A phenylalanine sits amid a cluster of aromatic rings on one helix of the target, a SWIM-type domain-containing protein from flowering plants (Mesangiospermae). A 90-residue minibinder lays its second and third helices against this patch.

Target sequence: MPAATSVSLAVADAVWAEIRSAGRASDEHLSILETLFGKNMLRACKIVDERGVRRVTGAPSGRSVFLVMGESKRKEEYLCFPEHLCTCYSFFYDVVGRGEQLSCKHQLAARLAEAVGEHQEVEVKDEELANMLVIL

Starting binder: SSKKERERARLRKIIEAKLKALAKDFVADYRAYKKANPGDQVDLAIFLKRNFKKYMGRMEEIAAIAAKIGESPDDVVEEFFEEARKIAAQ

Backbone model:
Amino acid sequence: MPAATSVSLAVADAVWAEIRSAGRASDEHLSILETLFGKNMLRACKIVDERGVRRVTGAPSGRSVFLVMGESKRKEEYLCFPEHLCTCYSFFYDVVGRGEQLSCKHQLAARLAEAVGEHQEVEVKDEELANMLVIL
Amino acid sequence: SSKKERERARLRKIIEAKLKALAKDFVADYRAYKKANPGDQVDLAIFLKRNFKKYMGRMEEIAAIAAKIGESPDDVVEEFFEEARKIAAQ
Repeated sequence: MPAATSVSLAVADAVWAEIRSAGRASDEHLSILETLFGKNMLRACKIVDERGVRRVTGAPSGRSVFLVMGESKRKEEYLCFPEHLCTCYSFFYDVVGRGEQLSCKHQLAARLAEAVGEHQEVEVKDEELANMLVIL
Repeated sequence: SSKKERERARLRKIIEAKLKALAKDFVADYRAYKKANPGDQVDLAIFLKRNFKKYMGRMEEIAAIAAKIGESPDDVVEEFFEEARKIAAQ
């Protein structure tokens, strides 16, 4: 039932808010997130530990997108809007298509890194951001 | 060149043809949607998200072929968007 998915996402949002307020993720926070997101949460932690998350913000608009480290030799980073989109195959296939996952590992990595302050901040001109987003 | 190299080249051509056909169909659907819904500001990625189930089987077929030559599913998605952008710009 869609209601169970909505409750899970609401619980996750509360946990992200607690992590952001504390500036760190406790074992309890991570346990809840692992219950909700499965192995993708562990994979996301690895990406964050490897410093694989950057937030690119356009000036003067203030719009932003995350770039998250990939494993593909052809594509080293994925464009990610953590709440609704990632350009990776797993997002389209496992999250959208089959509905087997609530989030891909890149979405989770972006949310975790931002919440604990382990992401790199990069500012660019809005024209450069628009060029990055043209694939969208 | 070896038999392996010839088979890789053959499969690569099949992948390219199937991706171009899929991207063409996808962009045609996108244009039809935009014409029918002129107030909806949707880009290619969001349109794909909303409609992925329609294209999923063909994407899976292409990814399975691509795996035979060592290309990842993410490479396939990237190539798909590249083709879709080219067609949409025409």

All structures and binding outcomes here are computed predictions, not measurements. Every mutation is in the binder, and each variant is compared with the parent sequence, meaning the best design up to that point.

## Asp43→Tyr and Phe81→Tyr

Against the parent sequence, the Asp43→Tyr and Phe81→Tyr variant ranks lower for predicted binding. Asp43, in a loop, originally grazes target Leu136, while Phe81 on helix 3 rests against target Phe92. The variant cannot be placed reliably. An added hydroxyl may be unwelcome beside that nonpolar ring, but either mutation could be responsible.

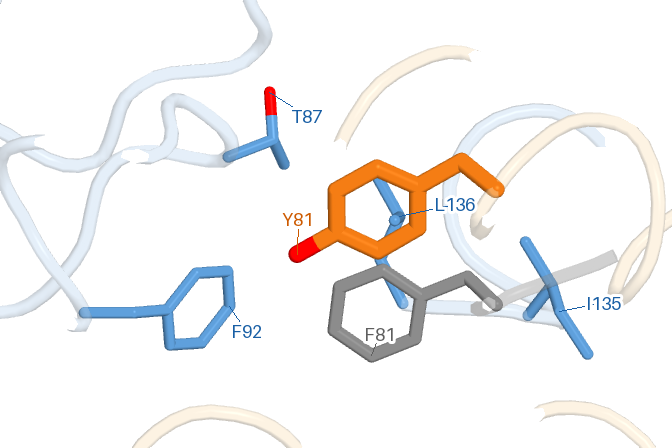
Phe81→Tyr near target Phe92 and Ile135, with the old side chain gray, the new one orange and target residues blue. These views use one predicted model apiece and draw its polar contacts as dashes; the discussion ignores those that don't recur across predictions.

## Val77→Leu

Val77→Leu brings a large predicted gain in complex formation. From helix 3, valine reaches only target Tyr89, whereas leucine also meets target Cys88 and Phe92. The longer hydrophobic side chain probably fills this space better, outweighing a lost contact between binder Glu78 and target Lys75. Leu77 is carried forward.

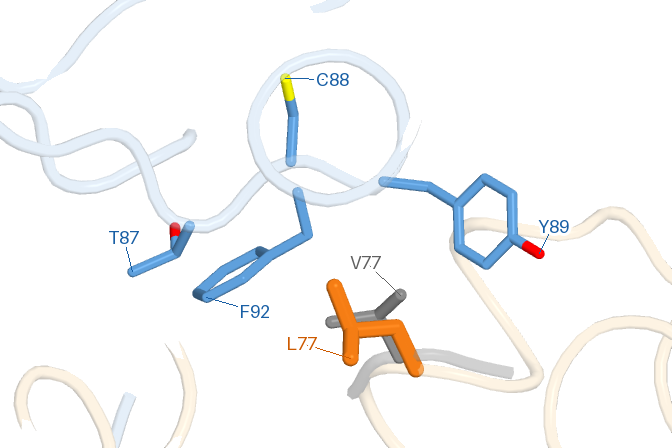
Val77→Leu beside target Cys88, Tyr89 and Phe92.

## Leu48→Ile and Lys49→Ala

The verdict on Leu48→Ile with Lys49→Ala is sharply reduced predicted binding. On the parent's helix 2, Leu48 touches target Phe92, while Lys49 lies against target Phe91 and hydrogen-bonds to the backbone of target His84. No dependable complex emerges for the variant. Alanine cannot supply lysine's reach, though isoleucine's different branching may also hurt.

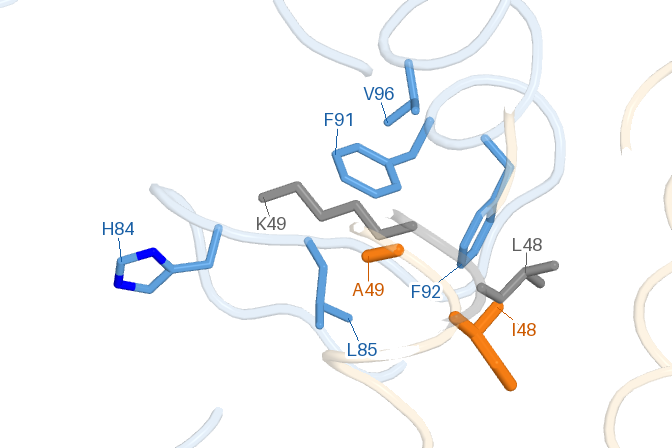
Leu48→Ile and Lys49→Ala with target His84, Phe91 and Phe92.

## Leu48→Ile and Asp74→Ile

Put simply, Leu48→Ile with Asp74→Ile is predicted to make the binder stick far less tightly. Asp74, on helix 3, normally hydrogen-bonds to target Tyr78 and the backbone of target Tyr89, which an isoleucine side chain cannot do. The variant's placement is uncertain, and a disturbed fit against target Phe92 at binder position 48 could share the blame.

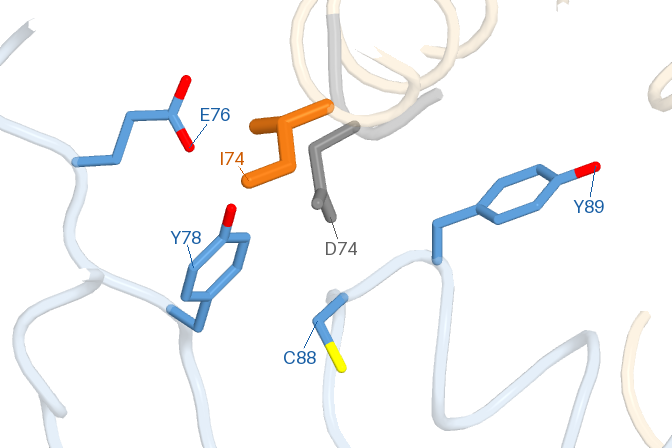
Asp74→Ile laid onto the earlier design's pose, near target Tyr78 and Tyr89.

## Pro73→Val

Owing to Pro73→Val, the modelled complex weakens greatly. Pro73 on helix 3 sits against target Tyr89, and the valine variant finds no convincing position. Both residues are small and nonpolar, so proline's ring shape or its restraint on the backbone may be what counts.

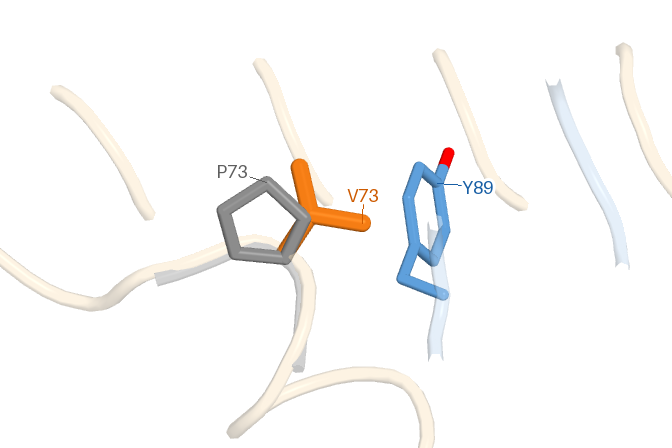
Pro73→Val overlaid on the earlier design's pose, beside target Tyr89.

## Leu48→Met and Asp75→Asn

Compared with the parent sequence, Leu48→Met with Asp75→Asn ranks far lower for predicted binding. Methionine still meets target Phe92, and asparagine removes a negative charge from helix 3 near target Glu76, which would ordinarily help. Binder Arg85 loses its hydrogen bond to the backbone of target Ile135, but the contacts do not readily explain so large a drop.

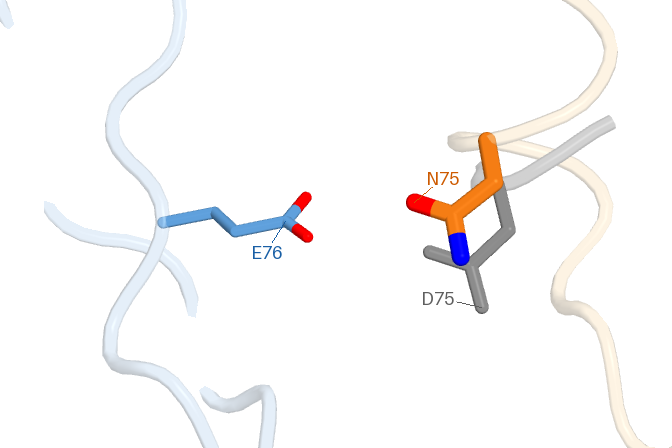
Asp75→Asn next to target Glu76.

## Leu48→Met and Lys49→Thr

For Leu48→Met with Lys49→Thr, the computed consequence is a large loss of binding. Contacts with target Phe92 and Phe91 survive, but the shorter threonine lacks lysine's hydrogen bond to the backbone of target His84. That is a plausible cost, although Met48 has now appeared in two poorly ranked pairs and may contribute.

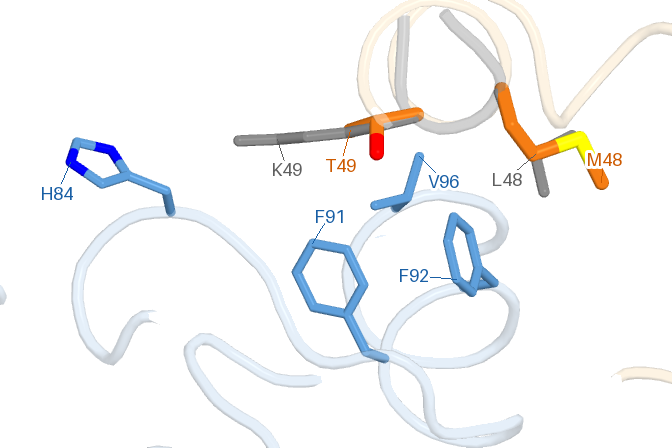
Leu48→Met and Lys49→Thr facing target His84, Phe91 and Phe92.

## Asp74→Ala

The prediction for Asp74→Ala is much weaker binding. The hydrogen bonds to target Tyr78 and the Tyr89 backbone disappear, and the binder settles differently, with Ala74 just brushing target Ala10. This lone mutation suggests that the aspartate helps fix the binder's orientation.

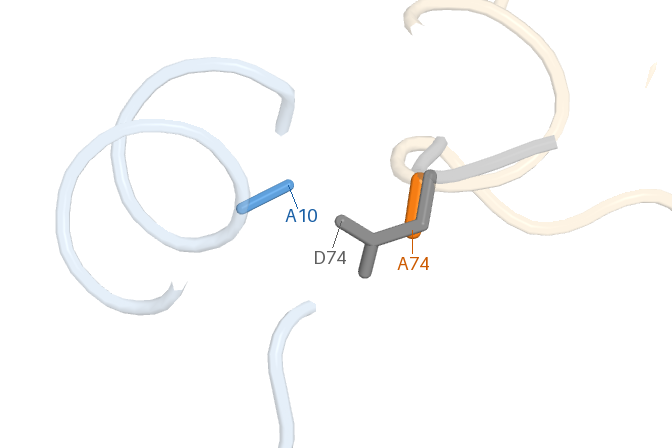
Asp74→Ala near target Ala10, with the old binder laid onto the new pose.

## Glu60→Asp and Asp74→Ser

Together, Glu60→Asp and Asp74→Ser are expected to loosen the binder's grip considerably. Asp60 on helix 2 still hydrogen-bonds to target Tyr93, and Ser74 to target Tyr78, but neither nestles against its partner any longer. The bond to the backbone of target Tyr89 also goes, while other contacts shift. The shorter side chains seem to do only part of the job.

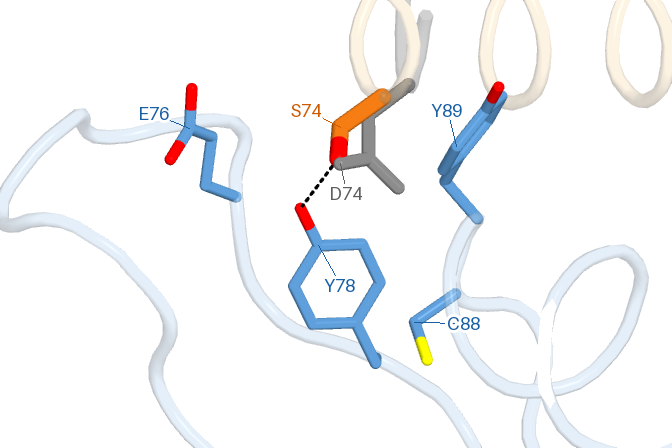
Asp74→Ser among target Glu76, Tyr78, Cys88 and Tyr89.

## Asp43→Thr and Ala63→Asn

With Asp43→Thr and Ala63→Asn, the predicted complex strengthens. Binder position 43 has no consistent target contact before or after. On helix 2, Ala63 only skims target Tyr89, whereas Asn63 hydrogen-bonds to target Tyr93. An amide suits a tyrosine's polar edge, but its contribution is not isolated here. Binder Leu77 loses touch with target Cys88, yet both mutations join the parent sequence.

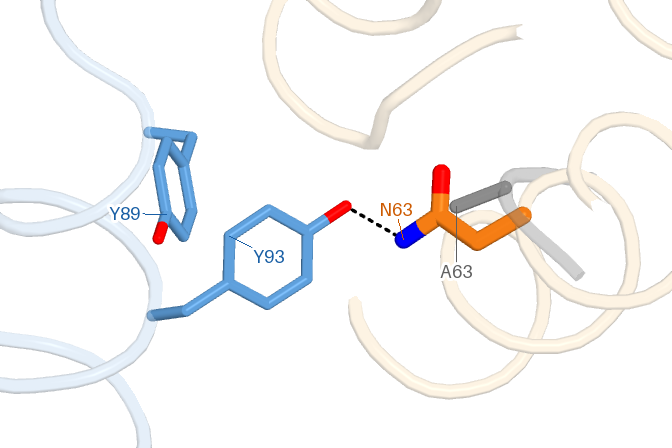
Ala63→Asn beside target Tyr89 and Tyr93.

## Phe52→Pro and Glu60→Arg

Set against the updated parent sequence, Phe52→Pro with Glu60→Arg ranks far lower for computed binding. In the parent, Phe52 presses against target Phe92 and Tyr93, and Glu60 forms a salt bridge with target Arg98. The variant has no trustworthy placement. Proline probably disrupts helix 2 as well as removing an aromatic ring, and arginine could turn attraction into repulsion.

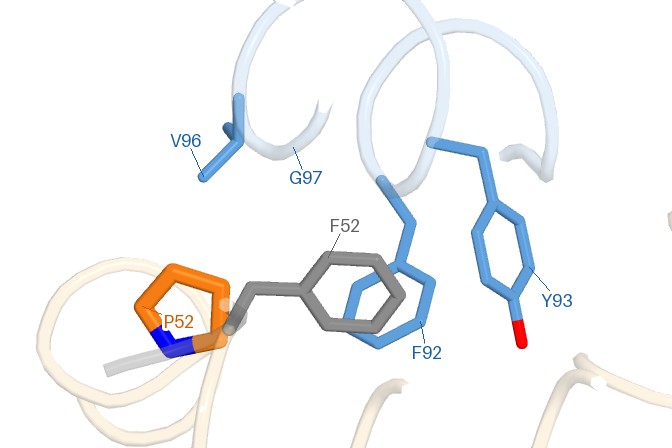
Phe52→Pro with target Phe92, Tyr93, Val96 and Gly97.

## Leu44→Ile

Leu44→Ile makes essentially no difference to predicted complex formation. This helix 2 residue trades a glancing contact with target Leu136 for one with target Ile135. Binder Thr43 and Arg85 pick up contacts nearby without evident benefit, suggesting some latitude at this edge. The parent sequence keeps Leu44.

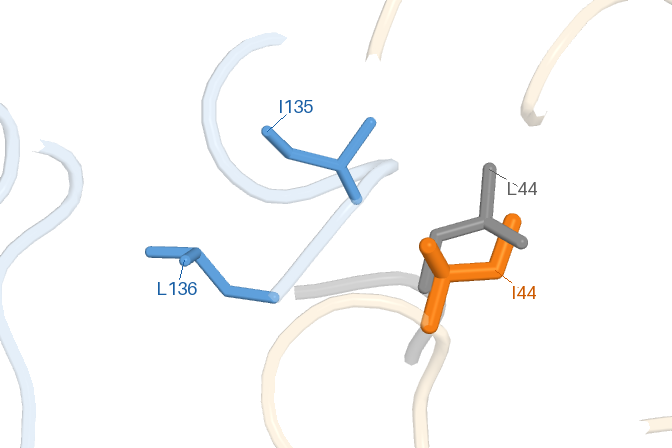
Leu44→Ile near target Ile135 and Leu136.

## Phe52→Glu

The computed verdict on Phe52→Glu is greatly reduced binding. The ring that lies against target Phe92 and Tyr93 gives way to a carboxylate, and no reliable arrangement results. Losing aromatic packing while bringing a charge to a largely nonpolar surface is the likely cause.

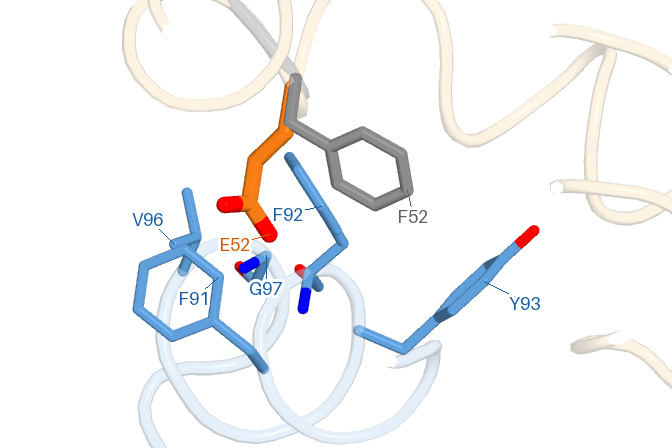
Phe52→Glu laid onto the earlier design's pose, facing target Phe92 and Tyr93.

## Pro73→Trp and Phe81→Ile

In short, Pro73→Trp with Phe81→Ile makes the modelled binder hold on far less tightly. Tryptophan keeps the contact with target Tyr89 and adds target Tyr93, but Ile81 leaves target Phe92 and only grazes target Ile135. The extra contact apparently cannot make up for losing the proline, the phenylalanine or both.

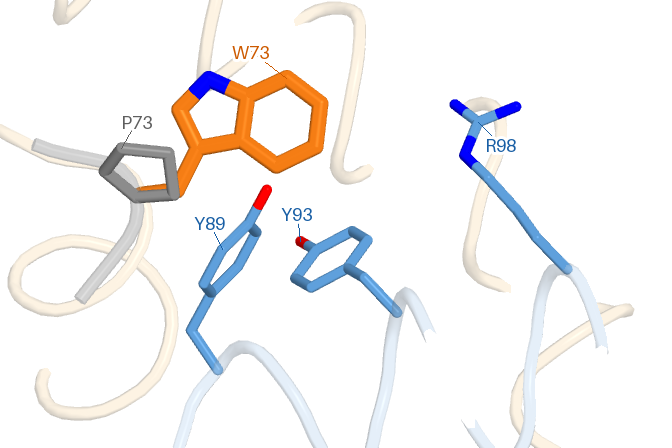
Pro73→Trp alongside target Tyr89, Tyr93 and Arg98.

## Ile46→Glu and Met59→Tyr

Owing to Ile46→Glu and Met59→Tyr, both on helix 2, the complex is predicted to strengthen. Ile46 scarcely reaches target Leu85, whereas Glu46 hydrogen-bonds to target His84. Tyr59 leans on target Tyr89, replacing methionine's contact with target Tyr93.

The neighbors adjust too. Binder Lys49 and Phe52 gain contacts with target Leu85 and Tyr89, respectively. Binder Glu60 gives up its salt bridge and replaces Asn63 as the hydrogen-bond partner of target Tyr93. Better polar pairing, better aromatic packing or both could explain the gain, and both mutations are kept.

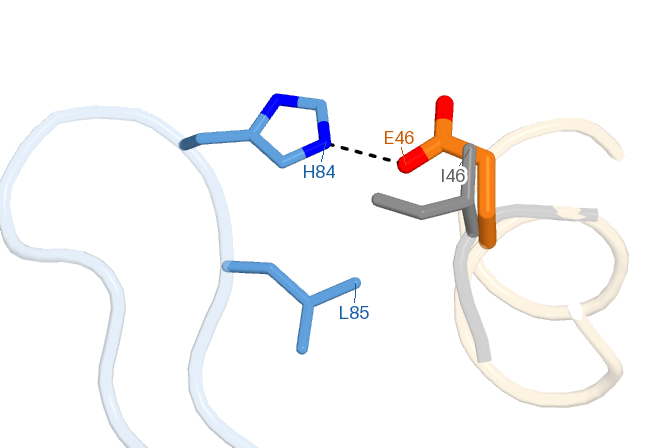
Ile46→Glu next to target His84 and Leu85.

## Ala45→Val and Pro73→His

Benchmarked against this parent sequence, Ala45→Val with Pro73→His ranks far lower for predicted binding. On helix 2, valine adds target Phe92 to alanine's contacts with target Leu85 and Leu136, while histidine still touches target Tyr89. However, binder Lys49 and Phe52 lose their newly gained contacts. Either larger side chain may nudge the binder out of its close fit.

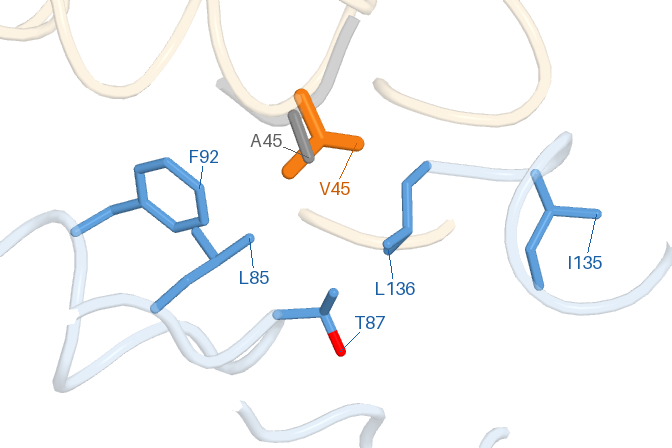
Ala45→Val among target Leu85, Phe92 and Leu136.

## Thr43→Val and Phe52→Met

Thr43→Val with Phe52→Met brings a large predicted loss in complex formation. Valine drops the contact that Thr43 now makes with target Leu136. Methionine retains target Phe92 and reaches target Val96, but abandons target Tyr89 and Tyr93, and binder Lys49 also loses contacts. A flexible chain may be a poor substitute for a flat ring, though the loop mutation could matter too.

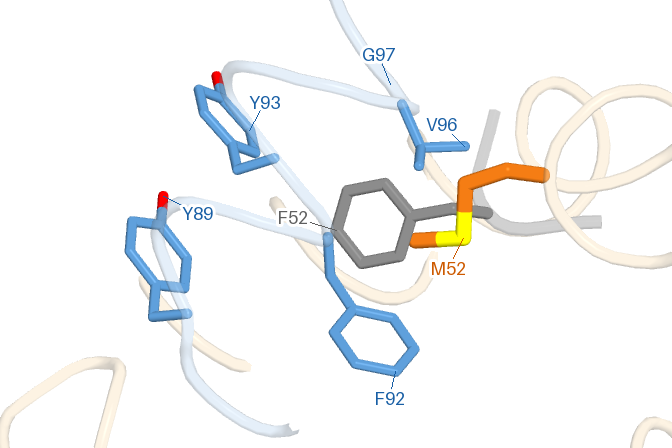
Phe52→Met with target Tyr89, Phe92, Tyr93 and Val96.

## Lys49→Arg

The verdict on Lys49→Arg is roughly unchanged predicted binding. Arginine loses the bond to the backbone of target His84, but still hydrogen-bonds to that residue and lies along target Leu85 and Phe91. One long, positive side chain appears able to stand in for another. The parent sequence retains lysine.

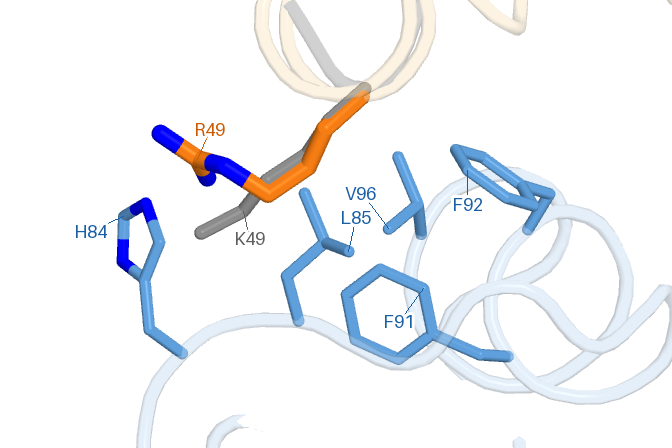
Lys49→Arg beside target His84, Leu85 and Phe91.

## What this target wants

The best design is the Ile46→Glu and Met59→Tyr variant, which inherits Val77→Leu, Asp43→Thr and Ala63→Asn. It ranks far above the start for predicted binding, and its interface is modelled with confidence.

Final binder: SSKKERERARLRKIIEAKLKALAKDFVADYRAYKKANPGDQVTLAEFLKRNFKKYMGRYEEINAIAAKIGESPDDVLEEFFEEARKIAAQ

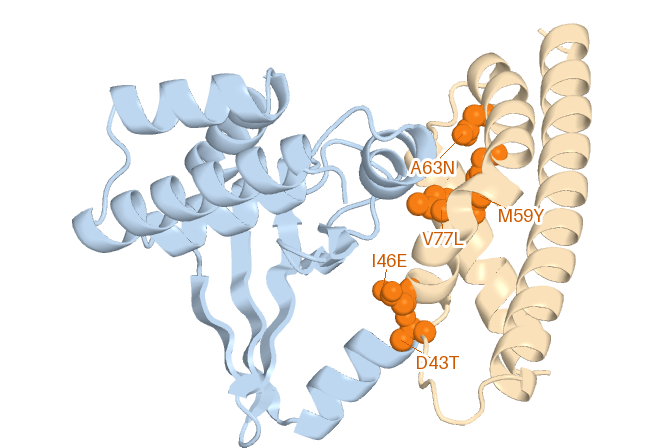
The whole final complex, with the target pale blue, the binder pale orange and side chains that differ from the start as orange spheres.

The predictions favor close hydrophobic packing over target Tyr89, Phe92 and Tyr93. The clearest binder preferences are leucine over valine at 77, phenylalanine at 52 and proline at 73. Binder Ala45, Leu48 and Phe81 also look worth keeping, though that evidence comes only from paired mutations.

Around this core, they favor polar side chains that reach specific partners: binder Asp74 for target Tyr78 and the Tyr89 backbone, and lysine or arginine at binder position 49 for target His84. The binder pairs Thr43 with Asn63, and Glu46 with Tyr59, each improve predicted binding, while Glu60 stays against target Tyr93.

They argue against a charge or proline at binder position 52, shortening the polar side chains at 49, 60 or 74, and adding bulk at 73. Extra contacts alone are a poor guide, since a larger side chain can touch more of the target while its neighbors lose their hold.